The target was glycine cleavage system H protein from Tuberaceae.

Target sequence: MASLLRSMLTRPVFKPTCAARAVVYRRNFTAGNYFLSKKYTEDHEWVLLSDPSKNIATIGITEYAQNALGEVVFVDLPEAETEFETGDVIGAVESVKSASDILSPVSGKVVESNQELSGTPKLINKSAEDDGWICKMEVNDPTQIETLMSKDAYDAYVKGGDH

Starting minibinder: SVRRLLREFRRLLRRLIRRGEASEEEWRELRQFIHELQEAPMSPAEAREYQRLLEEYRDFRRRVERRERRREERHHHRRVRQ

The predicted pose of the binder on its target:
């Protein structure tokens, strides 16, 4: 229900959708801009345009990626103010057995990194797609995010490639 | 103990830094030390030393990666010119 977002609510005061309405609605939300949903890369990063007014996106690794790594022991975070192009290595996530590079899903400049990961790397295992975010970037062209995979497309990609 | 683990981690890390490179097994050994240390109860002094060693580890890893990238770029450049 609560979709957390204020959205373009359907206003069905006279419509017989009371049961649907009880759940608020707007169910959905808008056909327009989808910047409030995560997008995904083939390299197992996610990106969310978390502050569209400033073109700031939050970036992390997927639940699939943290599962494949196992228990994370170290995260190499990018420094603030560093500029990256799409595909550049911005950092790494390391378990005892392996390390995986994090590739930038967008072109932009790092505004902040999640310093909680320095003291508590296992936050990635617990919450890769939420509290375990890697960094925030000011994105040069936020429409770049629209070209990335939706969650459904990513799930299909992972199943097709790994199964 | 934490004191012994810190001493061994420091010794290995600084030996590898002096050598300028590490094998895959040595990287795993360093990460195994980090794994054992990260949840260990530490005094404030031990925690400070551990954080300094993690920064040394990060810098070493980045230095090795930069060197490997530069070698790959030179190899690619030479192939293109040939």
């Amino acid at each position: 229900m609560a979709s957390l977002l204020r959205s373009m609510l359907t206003r069905p005061v006279f419509k017989p959708t009371c049961a649907a309405r009880a759940v608020v609605y707007r169910r959905n939300f808008t056909a327009g801009n989808y910047f409030l949903s995560k997008k995904y890369t083939e390299d197992h990063e996610w990106v969310l345009l978390s502050d569209p007014s400033k073109n700031i996106a939050t970036i992390g690794i997927t639940e699939y990626a943290q599962n494949a790594l196992g228990e994370v022991v170290f995260v190499d975070l990018p420094e603030a103010e560093t500029e990256f192009e799409t595909g550049d290595v911005i950092g790494a996530v390391e378990s005892v057995k392996s390390a995986s590079d994090i590739l930038s899903p967008v072109s932009g400049k790092v505004v902040e990194s999640n310093q909680e990961l320095s003291g508590t790397p296992k936050l990635i295992n617990k919450s890769a797609e939420d509290d375990g975010w890697i960094c925030k970037m000011e994105v040069n062209d936020p429409t770049q995010i629209e070209t990335l995979m939706s969650k459904d497309a990513y799930d299909a990609y992972v199943k097709g490639g790994d199964h | 103990s934490v004191r012994r683990l810190l001493r061994e981690f420091r010794r290995l890390l600084r030996r590898l830094i002096r050598r300028g490179e590490a094998s895959e097994e040595e990287w795993r050994e360093l990460r195994q030390f980090i794994h054992e240390l990260q949840e260990a109860p530490m005094s404030p002094a031990e925690a400070r030393e551990y954080q300094r060693l993690l920064e040394e580890y990060r810098d070493f890893r980045r230095r090795v990666e930069r060197r490997e990238r530069r070698r790959e770029e030179r190899h690619h450049h030479r192939r293109v010119r040939q």

All structures and binding outcomes here were predicted in silico, and none was measured.

The first trial made the binder substitutions H35->A/R61->S, and predicted binding fell sharply. In the starting binder, H35 on helix 2 had rested against the target's E71, V73 and V96, while R61 on helix 3 had formed a salt bridge with target E94. The variant could not be placed reliably on the target. With both side chains shortened together, neither could be singled out, and the starting sequence remained the working design.

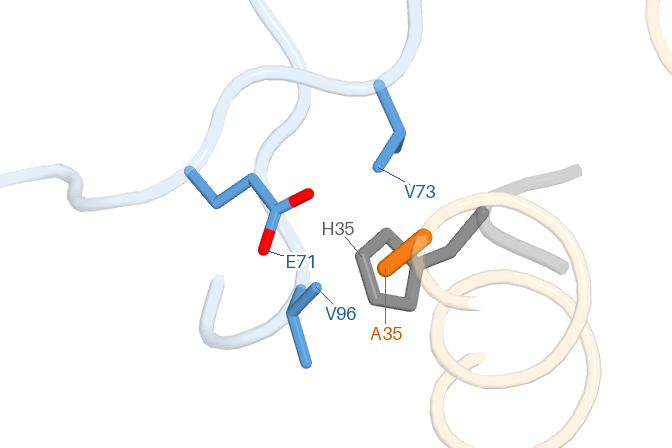
Binder substitution H35->A is shown near target E71, V73 and V96, with the old side chain gray, the new one orange and the target's residues blue. Dashes in these pictures mark polar contacts in a single prediction; the text follows the consensus of the predictions, so the two can differ.

Trial 2, R58->K on binder helix 3, underperformed in silico. The arginine had lain against target F74, formed salt bridges with D76 and E79, and hydrogen-bonded to the backbone of L77. Lysine kept only the F74 contact. Positive charge alone was apparently insufficient, perhaps because arginine's broad guanidinium group can engage several oxygen atoms more readily than lysine's amine.

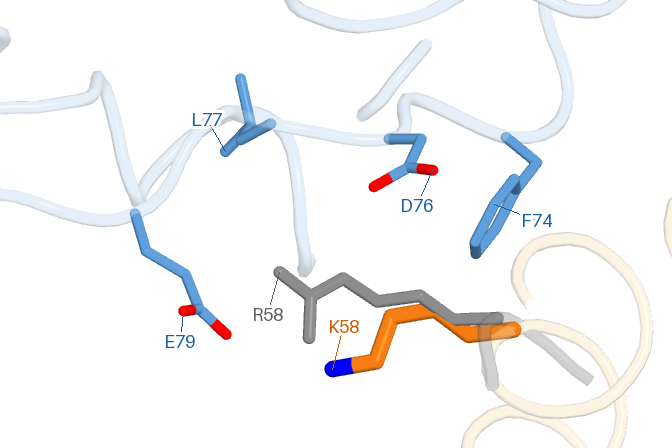
Binder substitution R58->K is shown with target F74, D76, L77 and E79.

With R61->L alone in trial 3, predicted binding was greatly reduced. Leucine offered a hydrocarbon surface but no charge to pair with target E94, and no dependable binding arrangement emerged. Losing this arginine could therefore have been enough to explain the first trial.

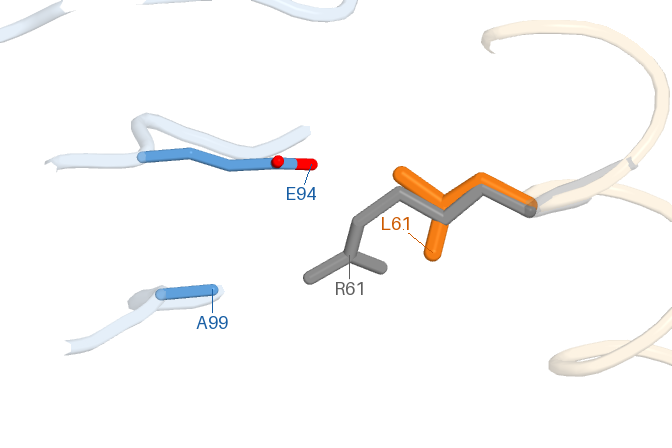
Binder substitution R61->L is overlaid on the earlier pose beside target E94 and A99.

Trial 4 combined Y57->S/R61->F on helix 3 and underperformed badly in silico. Binder Y57 had nestled against target F74 and E94 and hydrogen-bonded to E94, the same glutamate that binder R61 engaged. The variant's placement was uncertain, but serine was probably too short to stand in for tyrosine, and phenylalanine could not supply a salt bridge.

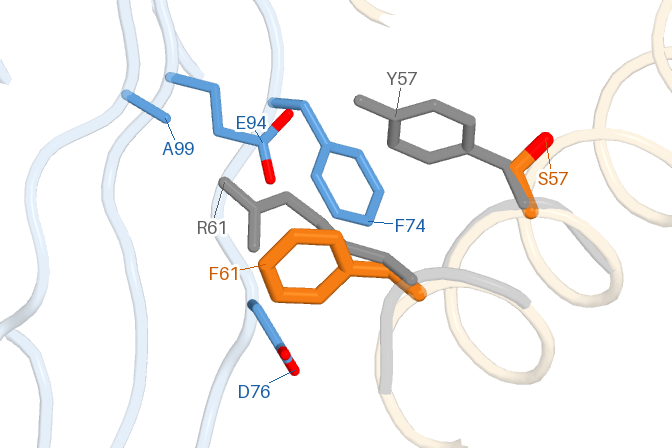
Binder substitutions Y57->S/R61->F are overlaid on the earlier pose with target F74, D76, E94 and A99.

In trial 5, H35->K on helix 2 improved predicted binding. Lysine preserved the contacts with target V73 and V96 and made a salt bridge with E71, which histidine had simply leaned against. A hydrocarbon stem with a charged tip seemed to suit valines bordered by an acid. Elsewhere, binder R61 gained a salt bridge to target D101 and binder Q32 lost contact with target V96, so the benefit may not have been purely local. This variant became the working design.

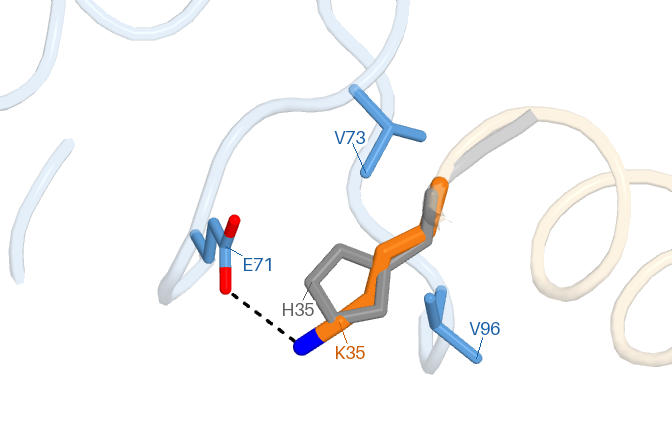
Binder substitution H35->K is shown with target E71, V73 and V96.

Trial 6 introduced E39->W/R62->K, and predicted binding dropped far below that of the working design. On helix 2, binder E39 had paired with target K122, despite lying near the like charge of target E71. On helix 3, binder R62 had bridged to target D76 and E79 and hydrogen-bonded to the L77 backbone. No trustworthy complex was obtained, so the cause could have been the lost acid, the bulky tryptophan, the lysine or some combination.

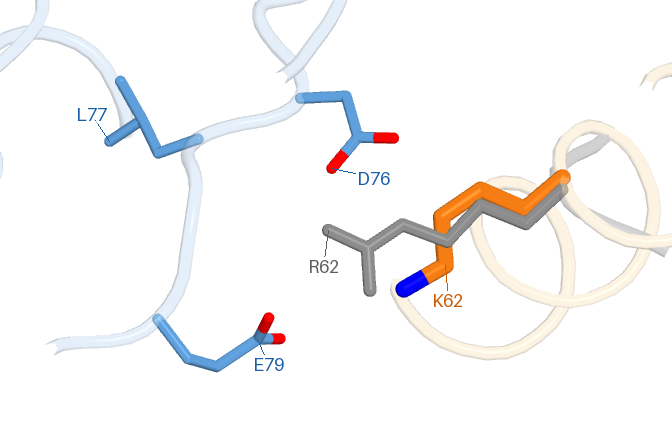
Binder substitution R62->K is overlaid on the earlier pose near target D76, L77 and E79.

Y57->M, in trial 7, caused a large reduction in predicted binding. Methionine touched target V96 instead of F74 and E94, and it had no hydroxyl for the hydrogen bond to E94. The binder shifted, and its helix 2 residues R28, K35 and R31 lost their packing against target K97, V73 and S98, respectively. The tyrosine thus appeared to help hold both helices in position.

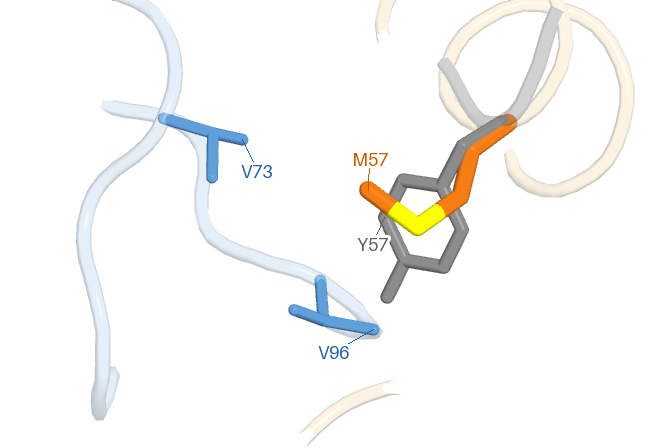
Binder substitution Y57->M is shown with target V73 and V96, the old binder superimposed on the new pose.

Trial 8 paired R62->Y/E65->D on helix 3 and underperformed by a wide margin in silico. Tyrosine found no lasting contact to replace the arginine's bonds to target D76, L77 and E79. Shortening the acid at binder position 65 still left a negative charge near target D101. The variant had given up attraction without removing a likely repulsion, although the share of each substitution was unresolved.

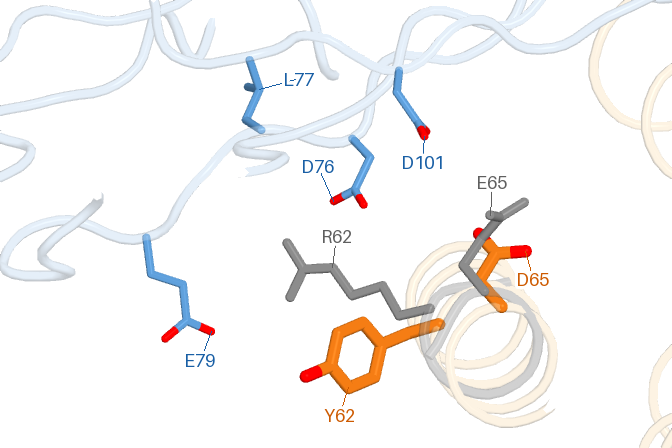
Binder substitutions R62->Y/E65->D are shown with target D76, L77, E79 and D101.

For K35->Q/R61->V in trial 9, predicted binding was also much reduced. Neutral glutamine could not retain the salt bridge to target E71, nor valine those to target E94 and D101, and the binder had no well-defined position. The result fitted the earlier replacements of R61, without revealing what the glutamine did by itself.

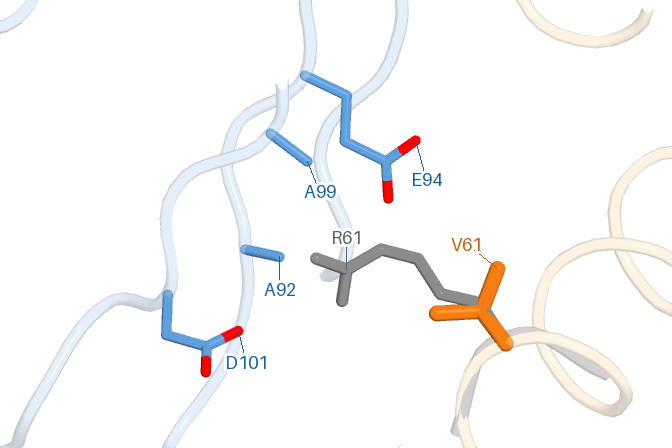
Binder substitution R61->V is overlaid on the earlier pose among target A92, E94, A99 and D101.

Trial 10, R28->Q/R58->S, reduced predicted binding. On helix 2, binder Q28 stayed against target K97 and added a hydrogen bond to its backbone. Binder S58 hydrogen-bonded to target D76, but lacked the arginine's packing against F74 and D76 and its salt bridges to D76 and E79. Given the earlier lysine result, position 58 was the likelier source of the loss.

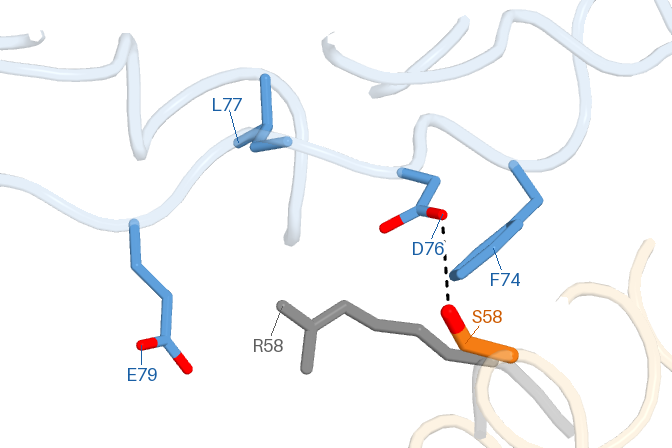
Binder substitution R58->S is shown with target F74, D76, L77 and E79.

The pair in trial 11, R61->K/R62->N, underperformed in silico. Binder K61 kept the salt bridge to target E94 and also reached D76, and binder Q32 regained contact with target V96. Binder N62, however, only grazed D76 and lost the links to target L77 and E79. The decline was smaller than in variants with a neutral residue at 61, suggesting that positive charge there preserved part of the arginine's role.

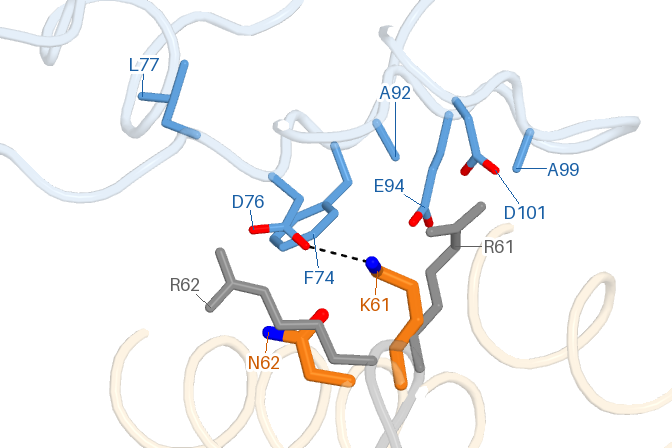
Binder substitutions R61->K/R62->N are shown with target residues including F74, D76, L77, E94 and D101.

Trial 12 brought R28->Q/I34->M to helix 2 and outperformed the working design in silico. Binder Q28 again hydrogen-bonded to the backbone of target K97, with no positive charge of its own beside that lysine. Binder M34 lay against target V73, as isoleucine had. Nearby, binder R31 and Q38 gained packing against V73, and R31 formed a salt bridge with target E94, while the contacts from R31 to target S98 and from binder R61 to target D101 disappeared. Helix 2 may have settled more favorably, but neither substitution could take sole credit. Both were carried forward.

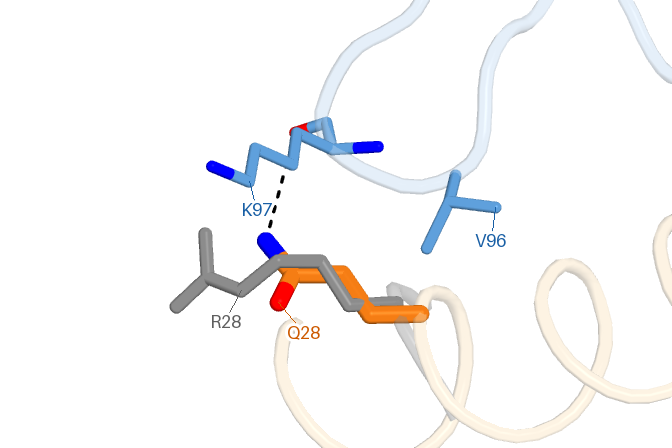
Binder substitution R28->Q is shown with target V96 and K97.

After K35->R/Q51->K in trial 13, predicted binding was essentially unchanged. Arginine did much the same job as lysine at binder position 35, pairing with target E71 and covering V73 and V96. On helix 3, binder Q51 had only brushed target S118 and G119, so little seemed lost when its replacement made no stable contact. Neither substitution was kept.

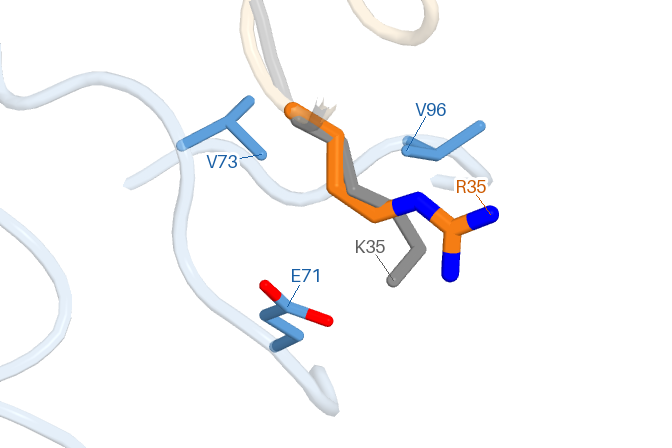
Binder substitution K35->R is shown with target E71, V73 and V96.

Trial 14 made K35->A/E65->G, and predicted binding improved. Alanine gave up the salt bridge to target E71 and only skimmed V73 and V96, while binder position 65 had no persistent contact before or after. The contacts did not explain the gain. Removing an acid from a binder facing an acidic surface may have helped, but that was not tested separately. The pair entered the working design, and the tolerance for alanine at 35 pointed again to R61->S as the likely problem in the first trial.

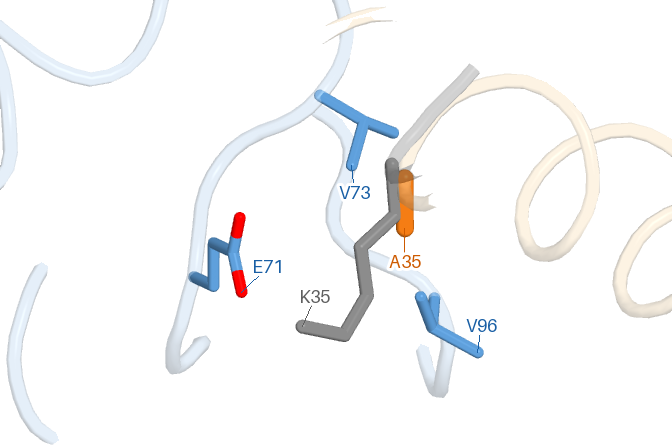
Binder substitution K35->A is shown with target E71, V73 and V96.

In trial 15, R61->E underperformed severely in silico. The substitution reversed the charge that had paired with target E94, and no convincing complex was predicted. Repulsion probably compounded the loss of the salt bridge, though leucine had already shown that an uncharged replacement could be very costly too.

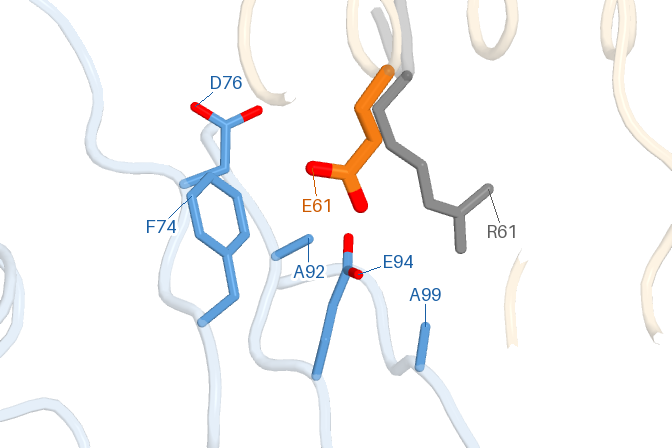
Binder substitution R61->E is overlaid on the earlier pose with target F74, D76, A92, E94 and A99.

Trial 16, P44->A/E55->A on binder helix 3, left predicted binding about where it was. Neither position engaged the target consistently with either side chain, which plausibly explained the indifference. Removing a binder acid was evidently no guarantee of a gain, and the working design was retained.

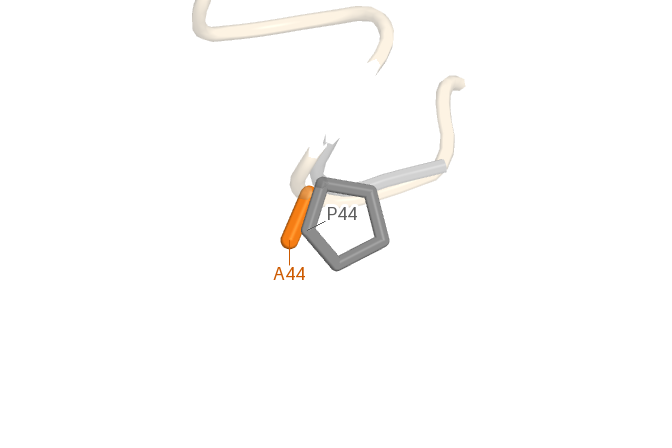
Binder substitution P44->A is shown with no target residue near enough to draw.

With L54->I/E68->R on helix 3, trial 17 roughly matched the working design in silico. Isoleucine sat against target F74 as leucine had, and binder position 68 remained without a regular partner. Binder Q28 gained packing against target K97. Binder Q38 traded its hydrogen bonds to target E71 and the V72 backbone, along with its K122 contact, for a hydrogen bond to the V73 backbone. These exchanges seemed to balance, and the pair was not adopted.

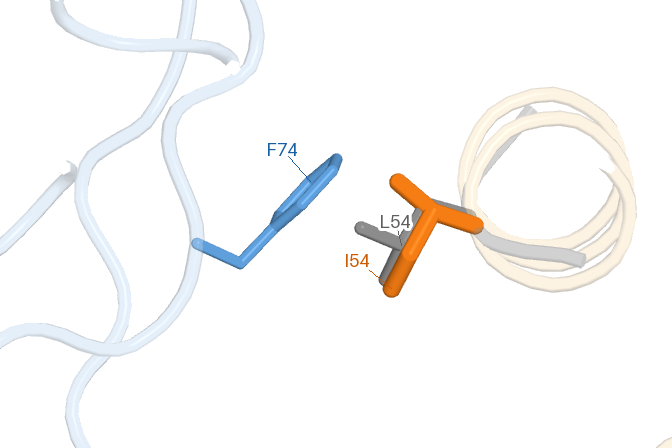
Binder substitution L54->I is shown with target F74.

Trial 18 introduced E24->M/R62->A and reduced predicted binding. On helix 2, binder E24 had made only glancing contact with target K97, and methionine held none. Alanine at 62 removed the salt bridges to target D76 and E79 and the hydrogen bond to the L77 backbone. Binder R58 picked up a bond to that backbone, but apparently could not make up for its missing neighbor.

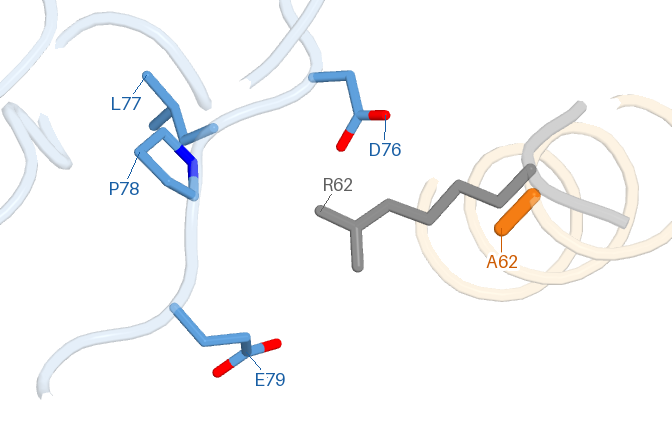
Binder substitution R62->A is shown with target D76, L77, P78 and E79.

The best design overall came from trial 14 and differed from the start by R28->Q/I34->M/H35->A/E65->G. It far outperformed the starting binder in silico, and its interface was predicted with confidence.

Final sequence: SVRRLLREFRRLLRRLIRRGEASEEEWQELRQFMAELQEAPMSPAEAREYQRLLEEYRDFRRRVGRRERRREERHHHRRVRQ

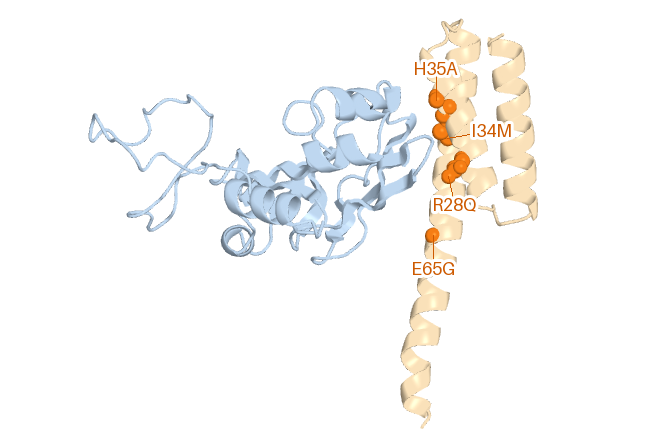
The whole final complex is shown with the target pale blue, the binder pale orange and the side chains that differ from the start as orange spheres.

So what did this target want from a binder? On helix 3, the predictions favored arginines facing the target's acids: R61 at E94, and R58 and R62 at the patch around D76 and E79. They also favored tyrosine at binder position 57, with its ring against target F74 and its hydroxyl bonded to E94. Beside it, either leucine or isoleucine at 54 could cover F74.

On helix 2, the favored combination was glutamine at 28, bonding to the backbone of target K97, with methionine at 34 against target V73. Binder R31 engaged target E94 and the backbone of S95 and V96, binder Q38 bonded to target E71 and the V72 backbone, and binder E39 paired with target K122, though none of these was substituted on its own. Position 35 did not need a salt bridge, at least when alanine there came with glycine at 65.

The predictions argued most strongly against a neutral or acidic residue at binder position 61 and against giving up the tyrosine at 57. Every variant that replaced the arginine at 58 or 62 also underperformed in silico, although the substitutions at 62 always had a companion. Even lysine was not a safe substitute, which suggested that this acidic surface rewarded arginine's reach and hydrogen bonding as well as its charge.